# Editing an antibody against an archaeal lysozyme

The target was an archaeal lysozyme, or possibly one domain of it.

Target sequence: MRLLKKVNHLVVHCAATKSNQDVTISDLYQWHVKDNGWSDIGYHYFVKFDGSVHPCRDVTYQGAHCKKVNDQSIGICMEGGYGGVNNFTEVQLDALWELLSKLKLQYPNACVNGHSHFDDKACPSFQVTQWYESMLENKGLYL

Starting antibody Fv: VH: DVQLQESGPGLVKPSQSLSLTCTVTGYSITERAQKNWIRQFPGNKLEWMGYILSDGTTYYNPSLKSRISITRDTSKNQFFLQLNSVTTEDTATYYCAITGRGVDYWGQGTLVTVSA VL: DIVLTQSPTIMSVSPGEKVTLTCSASSSVSEIYLYWYQQKPGSSPKVWIYSTSNLASGVPARFSGSGSGTSYSLTISSMEAEDAASYFCLQGRTRPKTFGGGTKLELK

The predicted pose of the binder on its target:
Amino acid sequence: MRLLKKVNHLVVHCAATKSNQDVTISDLYQWHVKDNGWSDIGYHYFVKFDGSVHPCRDVTYQGAHCKKVNDQSIGICMEGGYGGVNNFTEVQLDALWELLSKLKLQYPNACVNGHSHFDDKACPSFQVTQWYESMLENKGLYL
Amino acid sequence: DVQLQESGPGLVKPSQSLSLTCTVTGYSITERAQKNWIRQFPGNKLEWMGYILSDGTTYYNPSLKSRISITRDTSKNQFFLQLNSVTTEDTATYYCAITGRGVDYWGQGTLVTVSA
Amino acid sequence: DIVLTQSPTIMSVSPGEKVTLTCSASSSVSEIYLYWYQQKPGSSPKVWIYSTSNLASGVPARFSGSGSGTSYSLTISSMEAEDAASYFCLQGRTRPKTFGGGTKLELK
Repeated sequence: MRLLKKVNHLVVHCAATKSNQDVTISDLYQWHVKDNGWSDIGYHYFVKFDGSVHPCRDVTYQGAHCKKVNDQSIGICMEGGYGGVNNFTEVQLDALWELLSKLKLQYPNACVNGHSHFDDKACPSFQVTQWYESMLENKGLYL
Repeated sequence: DVQLQESGPGLVKPSQSLSLTCTVTGYSITERAQKNWIRQFPGNKLEWMGYILSDGTTYYNPSLKSRISITRDTSKNQFFLQLNSVTTEDTATYYCAITGRGVDYWGQGTLVTVSA
Repeated sequence: DIVLTQSPTIMSVSPGEKVTLTCSASSSVSEIYLYWYQQKPGSSPKVWIYSTSNLASGVPARFSGSGSGTSYSLTISSMEAEDAASYFCLQGRTRPKTFGGGTKLELK
């Protein structure tokens, strides 16, 4: 795996899963490593419906989540988003916010975007940049 | 230059309503930031009362229960405080403030005395 | 509500001495939501340090901030006369936003 030398983007994805579907780290490993032959899970973090945040690929290495920016980004996958549907839970979005806030301390110049910003896709099935800016205002961090 | 100015009556009788206006110049109140009301009691204790956001959504300190209302008039670039059923314990200097990450704009404050 | 405790209420410091002001939270506050305000008599509060360690515009480099969890501090490396003021911490993580009771810093 190649080293991640700079972080200009925090990219939010979804697993494209239904509300009643439980996706585990073992499932991601099966899909990315065993089925696709990758060295590790493509994302750096996975955020489950219950708000738990699971480290995946070590952040010192480049991910395999967005071809255009793998060499300069951290990839965050949200459980959910089946069929372009915003089925994310409130606790899940709170956890995403806390994770992004922590990462922005480490990488203050990184932009927060959804996968659809870089590719012609519905992923992650909600307006990440608009949501992030509204959270910044709500928390007194916009200006 | 961004400037905030509080205005309203300096004296209010118990059981009446306190009404204040924050007039803002050099910054649009429709931009993303918290538009707050904050008061400072005799003895210097500061209390956050509530704020209104760029989309008009309001959040209030639960300590003020349903006595508080914050509104705005975007055409005049003003936001407002109403505090109902006041007592002498509401005597304080009232500030309006626009707050964000590392950048704050505060009014000079206005003293409101609640006295019979 | 998250209660912020600042002690002592008054601190007297000689010119040139190091100053450390403390702020204790009743529950954990993430570093990004912890602010320090300076207030001089007759003036409104001014943001001084934001997100624990970042100096607001125009704040002298002798000021610094640190902390995590429930324990935060503001440090002045060398006290100057213009630093005499009241200092308040604020947390913005959880509504209601709450201020500490303040520490009045005096030149002695």

The site comprised two helices, one bearing Trp97 and Leu105 and the other Glu133 and Glu137, plus the tail from Gly140 to Leu143. All structures and binding changes here were computed, not observed.

Antibody residues are marked heavy or light and numbered sequentially along each chain; unmarked residues are the target's. Each step edited the running best, initially the starting antibody.

## 1. Heavy V103R / light Y33L

Heavy Val103 grazed Leu143, while light Tyr33 hydrogen-bonded to Trp97 and packed against Lys139 and Leu141. The pair yielded a binder predicted to grip less firmly than the running best. Heavy Arg103 remained peripheral. Light Leu33 touched the same residues as the tyrosine but could not hydrogen-bond to Trp97, a plausible cost.

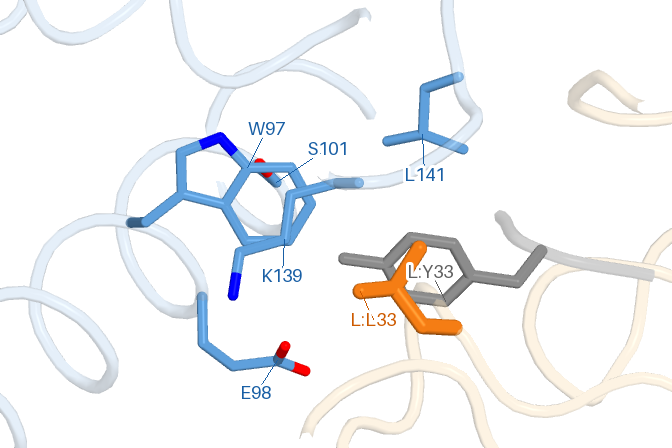
Light Y33L near the target's Trp97, Lys139 and Leu141, with the old side chain gray, the new one orange and target residues blue. These views use one predicted model apiece and draw its polar contacts as dashes; the text goes by what most predictions agree on, which may be fewer bonds.

## 2. Light I32V/Y33F

Light Ile32 rested against Leu105, and light Tyr33 bonded to Trp97. These edits greatly weakened predicted binding. No reliable pose emerged, but valine's shorter reach and phenylalanine's missing hydroxyl may both have mattered.

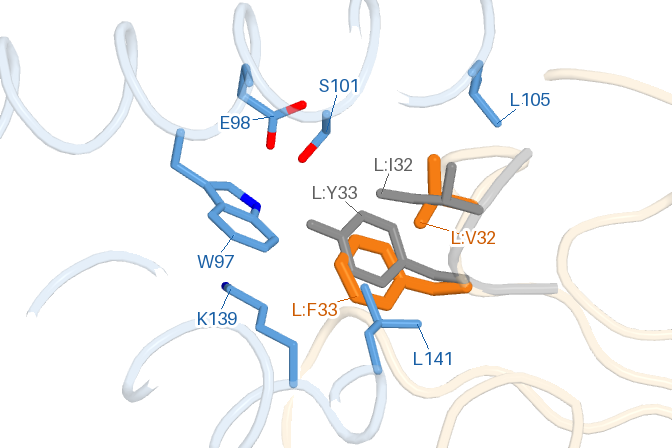
Light I32V/Y33F near the target's Trp97, Leu105 and Leu141.

## 3. Light Y35F/N54F

Light Tyr35 hydrogen-bonded to the Gly140 backbone; light Asn54 had no consistent contact. The pair appeared beneficial in the model and became the running best. The pose shifted, placing light Phe35 against Leu141 and light Phe54 against Leu105. Heavy Arg101 gained a salt bridge to Glu133, packing with Leu136 and a backbone bond to Leu141. These gains, including aromatic rings covering greasy leucines, probably outweighed the lost contacts.

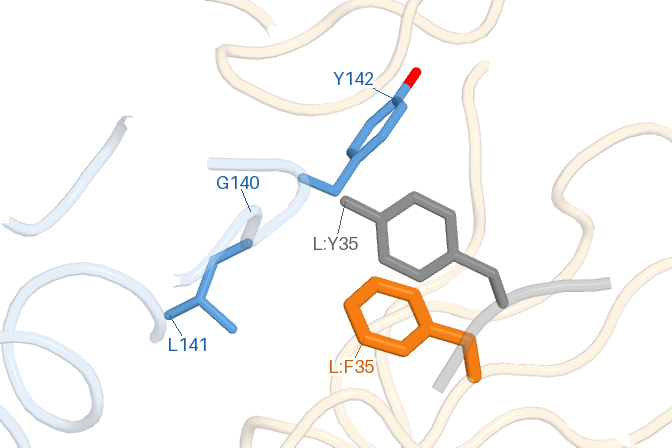
Light Y35F beside the target's Gly140, Leu141 and Tyr142.

## 4. Heavy L53V/S54M

Heavy Leu53 packed against Glu137, which heavy Ser54 hydrogen-bonded through both backbone and side chain. The computed verdict was strongly unfavorable, and the complex could not be placed with confidence. Methionine lacks the hydroxyl that suits a carboxylate, although the shorter valine may also have contributed.

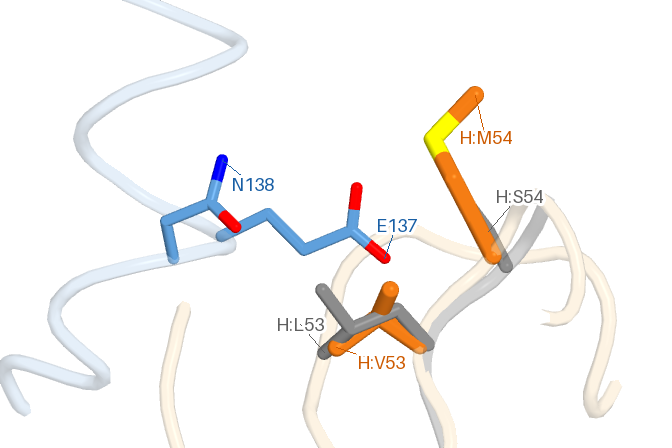
Heavy L53V/S54M, overlaid on the earlier pose, near the target's Glu137 and Asn138.

## 5. Heavy V103E/D104G

Heavy Val103 and heavy Asp104 only brushed Tyr142. Replacing them hurt predicted binding badly and left no dependable pose. Such faint contacts did not explain the loss; a new charge and a flexible glycine might have disturbed CDR-H3, the third heavy binding loop.

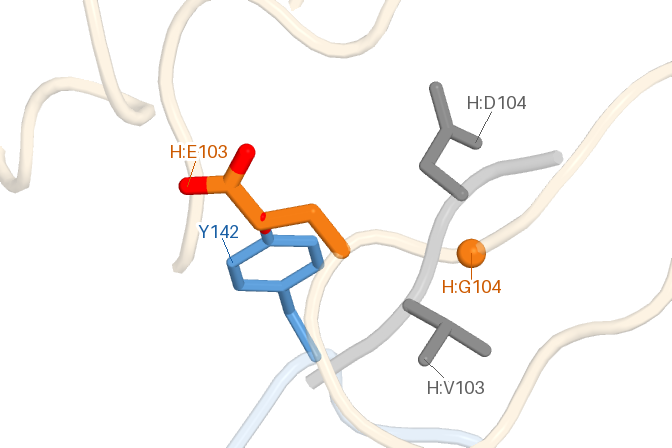
Heavy V103E/D104G, overlaid on the earlier pose, beside the target's Tyr142.

## 6. Heavy V103T / light S51T

Heavy Val103 skimmed Tyr142, and light Ser51 lay against Leu105. The variant was expected to hold the target less firmly. Both threonines kept those contacts, but light Tyr50 lost Leu105 and heavy Gly102 lost its backbone bond to Leu143. Even conservative edits apparently unsettled their neighbors.

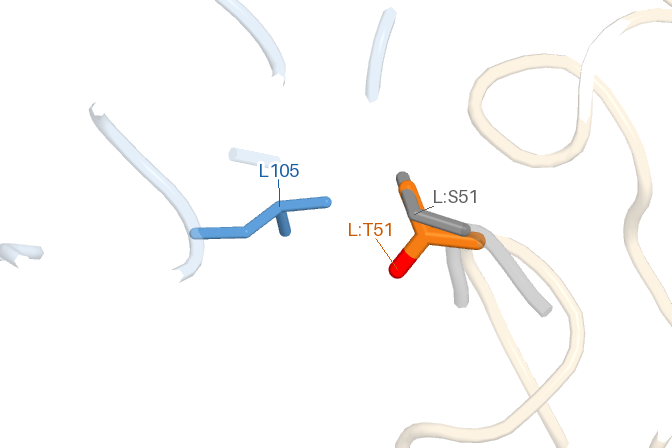
Light S51T beside the target's Leu105.

## 7. Light Y50L

Light Tyr50, a framework residue, packed against both Leu105 and Tyr142. This lone edit sharply weakened modelled binding. Leucine lost Leu105 and scarcely reached Tyr142, and the bond from heavy Gly102 to Leu143 disappeared. The broad ring seemed necessary to span helix and tail.

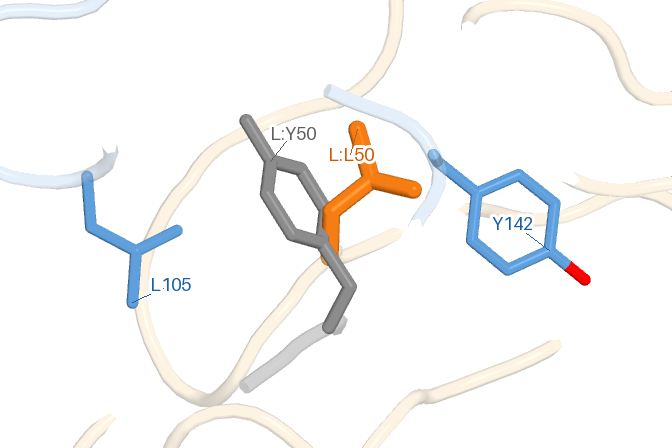
Light Y50L with the target's Leu105 and Tyr142.

## 8. Heavy L53V / light G92T

Heavy Leu53 leaned on Glu137, while light Gly92 had only a glancing contact with Lys139. The pair appeared highly detrimental to predicted binding. Heavy Val53 retained Glu137 and light Thr92 bonded to the Lys139 backbone, but heavy Gly102 again lost its Leu143 bond. The new hydrogen bond evidently did not compensate, and neither edit could be singled out.

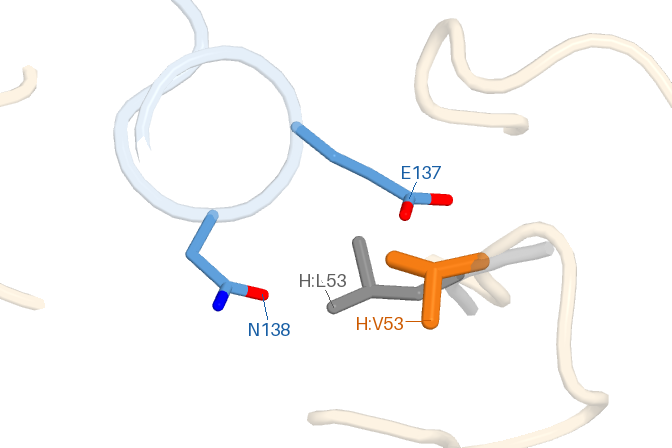
Heavy L53V near the target's Glu137 and Asn138.

## 9. Heavy S54R/D104R

Heavy Ser54 bonded to Glu137, and heavy Asp104 sat at the edge of Tyr142. The prediction was very unfavorable, with no trustworthy pose. Arginine can pair with glutamate, but, like methionine earlier, it may have been too long for serine's place. The charge reversal at heavy 104 was another possible cause.

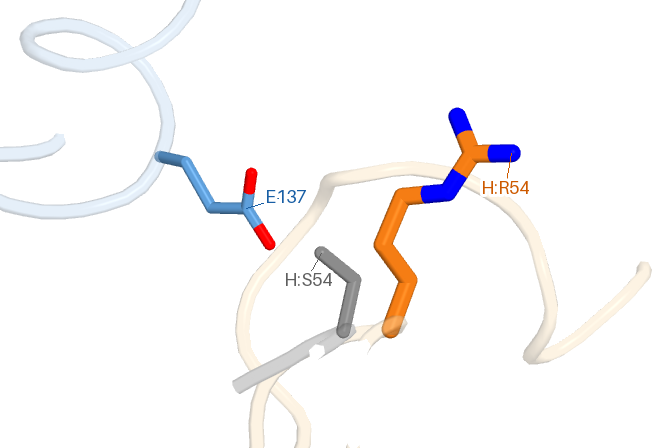
Heavy S54R beside the target's Glu137.

## 10. Heavy G102L / light R93K

Heavy Gly102 made backbone hydrogen bonds with Tyr142 and Leu143; light Arg93 had no lasting contact. The edits helped predicted binding and were carried forward. Heavy Leu102 traded those bonds for packing against Leu143, while light Lys93 grazed Lys139. Heavy Arg101 gained a bond to the Leu143 backbone, and Tyr142 gained packing from light Phe35 and a hydrogen bond from light Tyr37. Closer enclosure of the tail was the likely benefit.

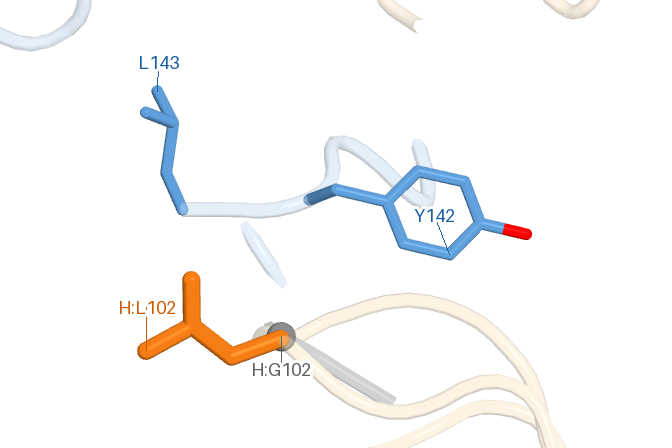
Heavy G102L beside the target's Tyr142 and Leu143.

## 11. Heavy L102I / light I32W

Heavy Leu102 touched Leu143, and light Ile32 now nestled against Glu98, Lys102 and Leu141. The resulting binder was predicted to grip far less firmly. Heavy Ile102 kept its contact, but light Trp32 lay against Leu105, Leu136 and Leu141 in a shifted pose. Heavy Arg101 lost its Glu133 salt bridge, Leu136 packing and Leu141 backbone bond, perhaps displaced by the bulky indole.

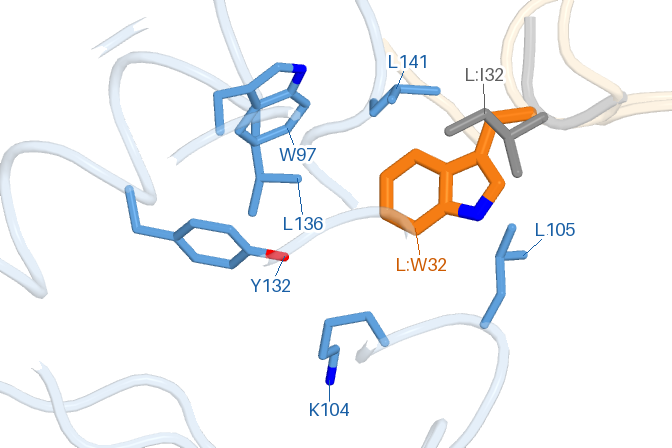
Light I32W, with the old binder overlaid on the new pose, near the target's Leu105, Leu136 and Leu141.

## 12. Heavy R101N / light I32H

Heavy Arg101 linked Glu133, Leu136 and the tail backbone; light Ile32 touched Glu98, Lys102 and Leu141. The edits severely weakened computed binding, and no convincing pose remained. Asparagine lacks arginine's reach and charge, while histidine is more polar than isoleucine, so either could have been responsible.

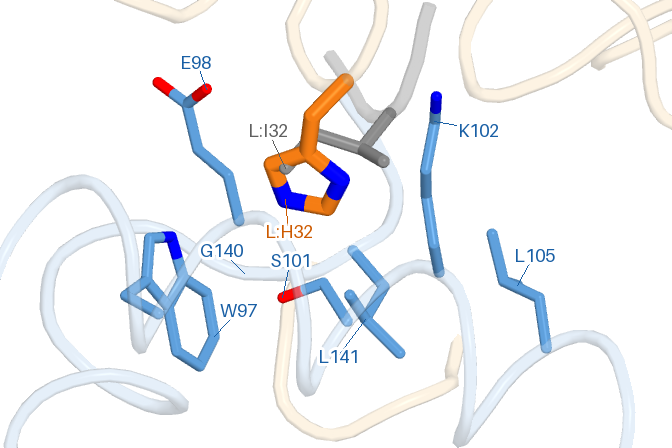
Light I32H among the target's Glu98, Lys102 and Leu141.

## 13. Heavy R32Y / light S30E

Heavy Arg32 lay along Glu133 and Glu137, while light Ser30 brushed Glu98 and Lys102. The pair appeared very detrimental in the model. Heavy Tyr32 preserved the packing without the positive charge, and light Glu30 came close to the like-charged Glu98. Both probably suited these acidic patches poorly. Light Tyr50 and light Ser51 also lost Leu105, and heavy Arg101 lost a bond to Leu143.

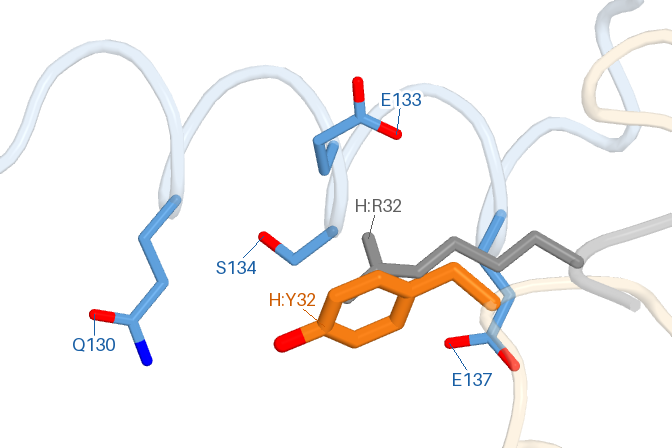
Heavy R32Y near the target's Glu133, Ser134 and Glu137.

## 14. Heavy D104E / light F35Y

Heavy Asp104 and light Phe35 both packed against Tyr142. The computed effect was unfavorable. Heavy Glu104 kept that packing, and light Tyr35 touched Leu141 and bonded to the Tyr142 backbone. However, light Tyr37 lost its Tyr142 bond, and heavy Arg101 lost its Glu133 salt bridge and a Leu143 bond. The larger side chains may have crowded the tail.

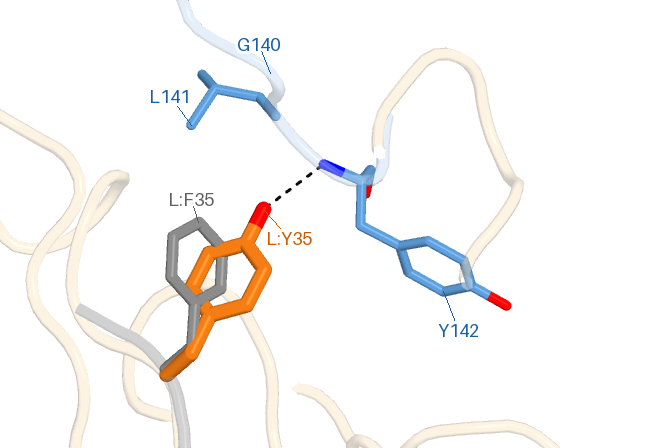
Light F35Y beside the target's Gly140, Leu141 and Tyr142.

## 15. Heavy A33I

Heavy Ala33 made only marginal contact with Glu137. This single edit hurt predicted binding greatly. Isoleucine added no target contact, and heavy Arg101 lost a bond to the Leu143 backbone. The branched side chain possibly strained nearby loops, though the contacts did not fully explain the drop.

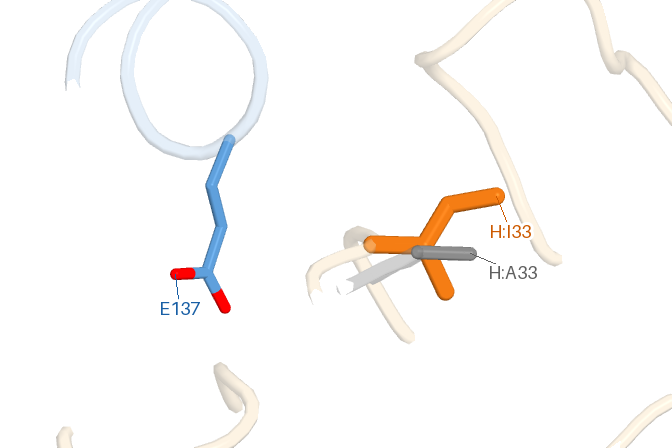
Heavy A33I near the target's Glu137.

## 16. Light S30G

Light Ser30 lightly touched Glu98 and Lys102. The edit yielded a binder predicted to grip more firmly, and it was kept. Glycine made no steady contact itself; light Lys93 gained a backbone hydrogen bond to Lys139, while light Tyr33 lost Leu141. Added flexibility may have let the light loops settle better.

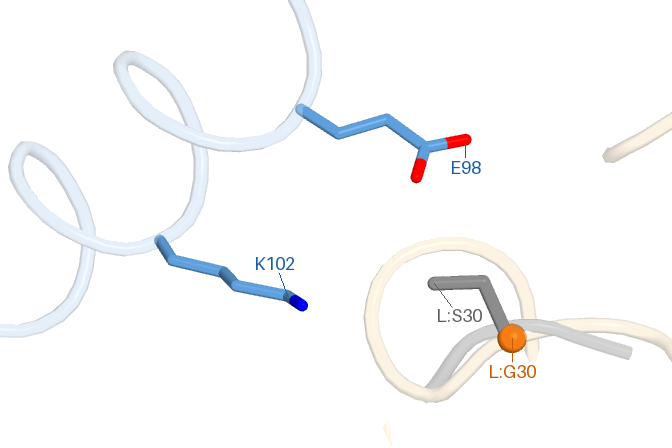
Light S30G near the target's Glu98 and Lys102.

## What this target wants

The best design carried heavy G102L and light S30G/Y35F/N54F/R93K. It was predicted to bind far better than the start, with a confidently modelled interface.

Final sequence: VH: DVQLQESGPGLVKPSQSLSLTCTVTGYSITERAQKNWIRQFPGNKLEWMGYILSDGTTYYNPSLKSRISITRDTSKNQFFLQLNSVTTEDTATYYCAITGRLVDYWGQGTLVTVSA VL: DIVLTQSPTIMSVSPGEKVTLTCSASSSVGEIYLFWYQQKPGSSPKVWIYSTSFLASGVPARFSGSGSGTSYSLTISSMEAEDAASYFCLQGKTRPKTFGGGTKLELK

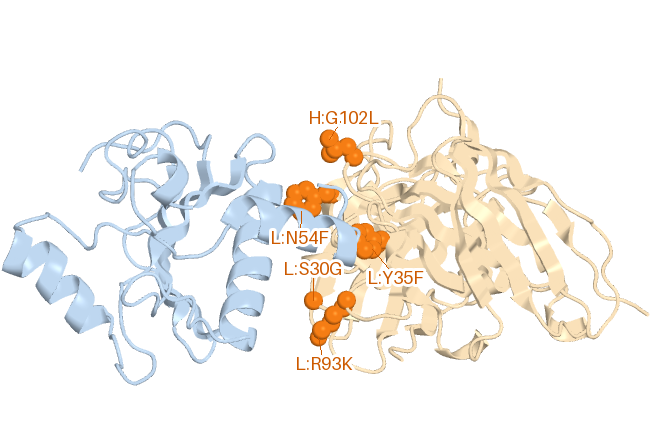
The final complex, with the target pale blue, the binder pale orange and side chains differing from the start as orange spheres.

The predictions favored positive and hydrogen-bonding partners for the acidic helix: heavy Arg101 at Glu133, and heavy Arg32 and the small Ser54 at Glu137. Heavy Gln34 and heavy Tyr51 bonded to that helix's backbone.

The tail favored hydrophobic enclosure, with heavy Leu102 on Leu143 and light Phe35 on Leu141 and Tyr142, backed by hydrogen bonds from heavy Arg101, heavy Asp104 and light Tyr37. Leu105 suited aromatic cover from light Tyr50 and light Phe54. Nearby, the preferred designs kept light Ile32's moderate bulk and light Tyr33's hydroxyl, which reached Trp97 and Glu98.

Single edits supported glycine at light 30, a large ring at light 50 and a small residue at heavy 33; other preferences were inferred from paired edits and contacts. The predictions discouraged negative charge near Glu98, long side chains at heavy 54, changes at heavy 103 and 104, and new contacts bought at the expense of heavy Arg101's network.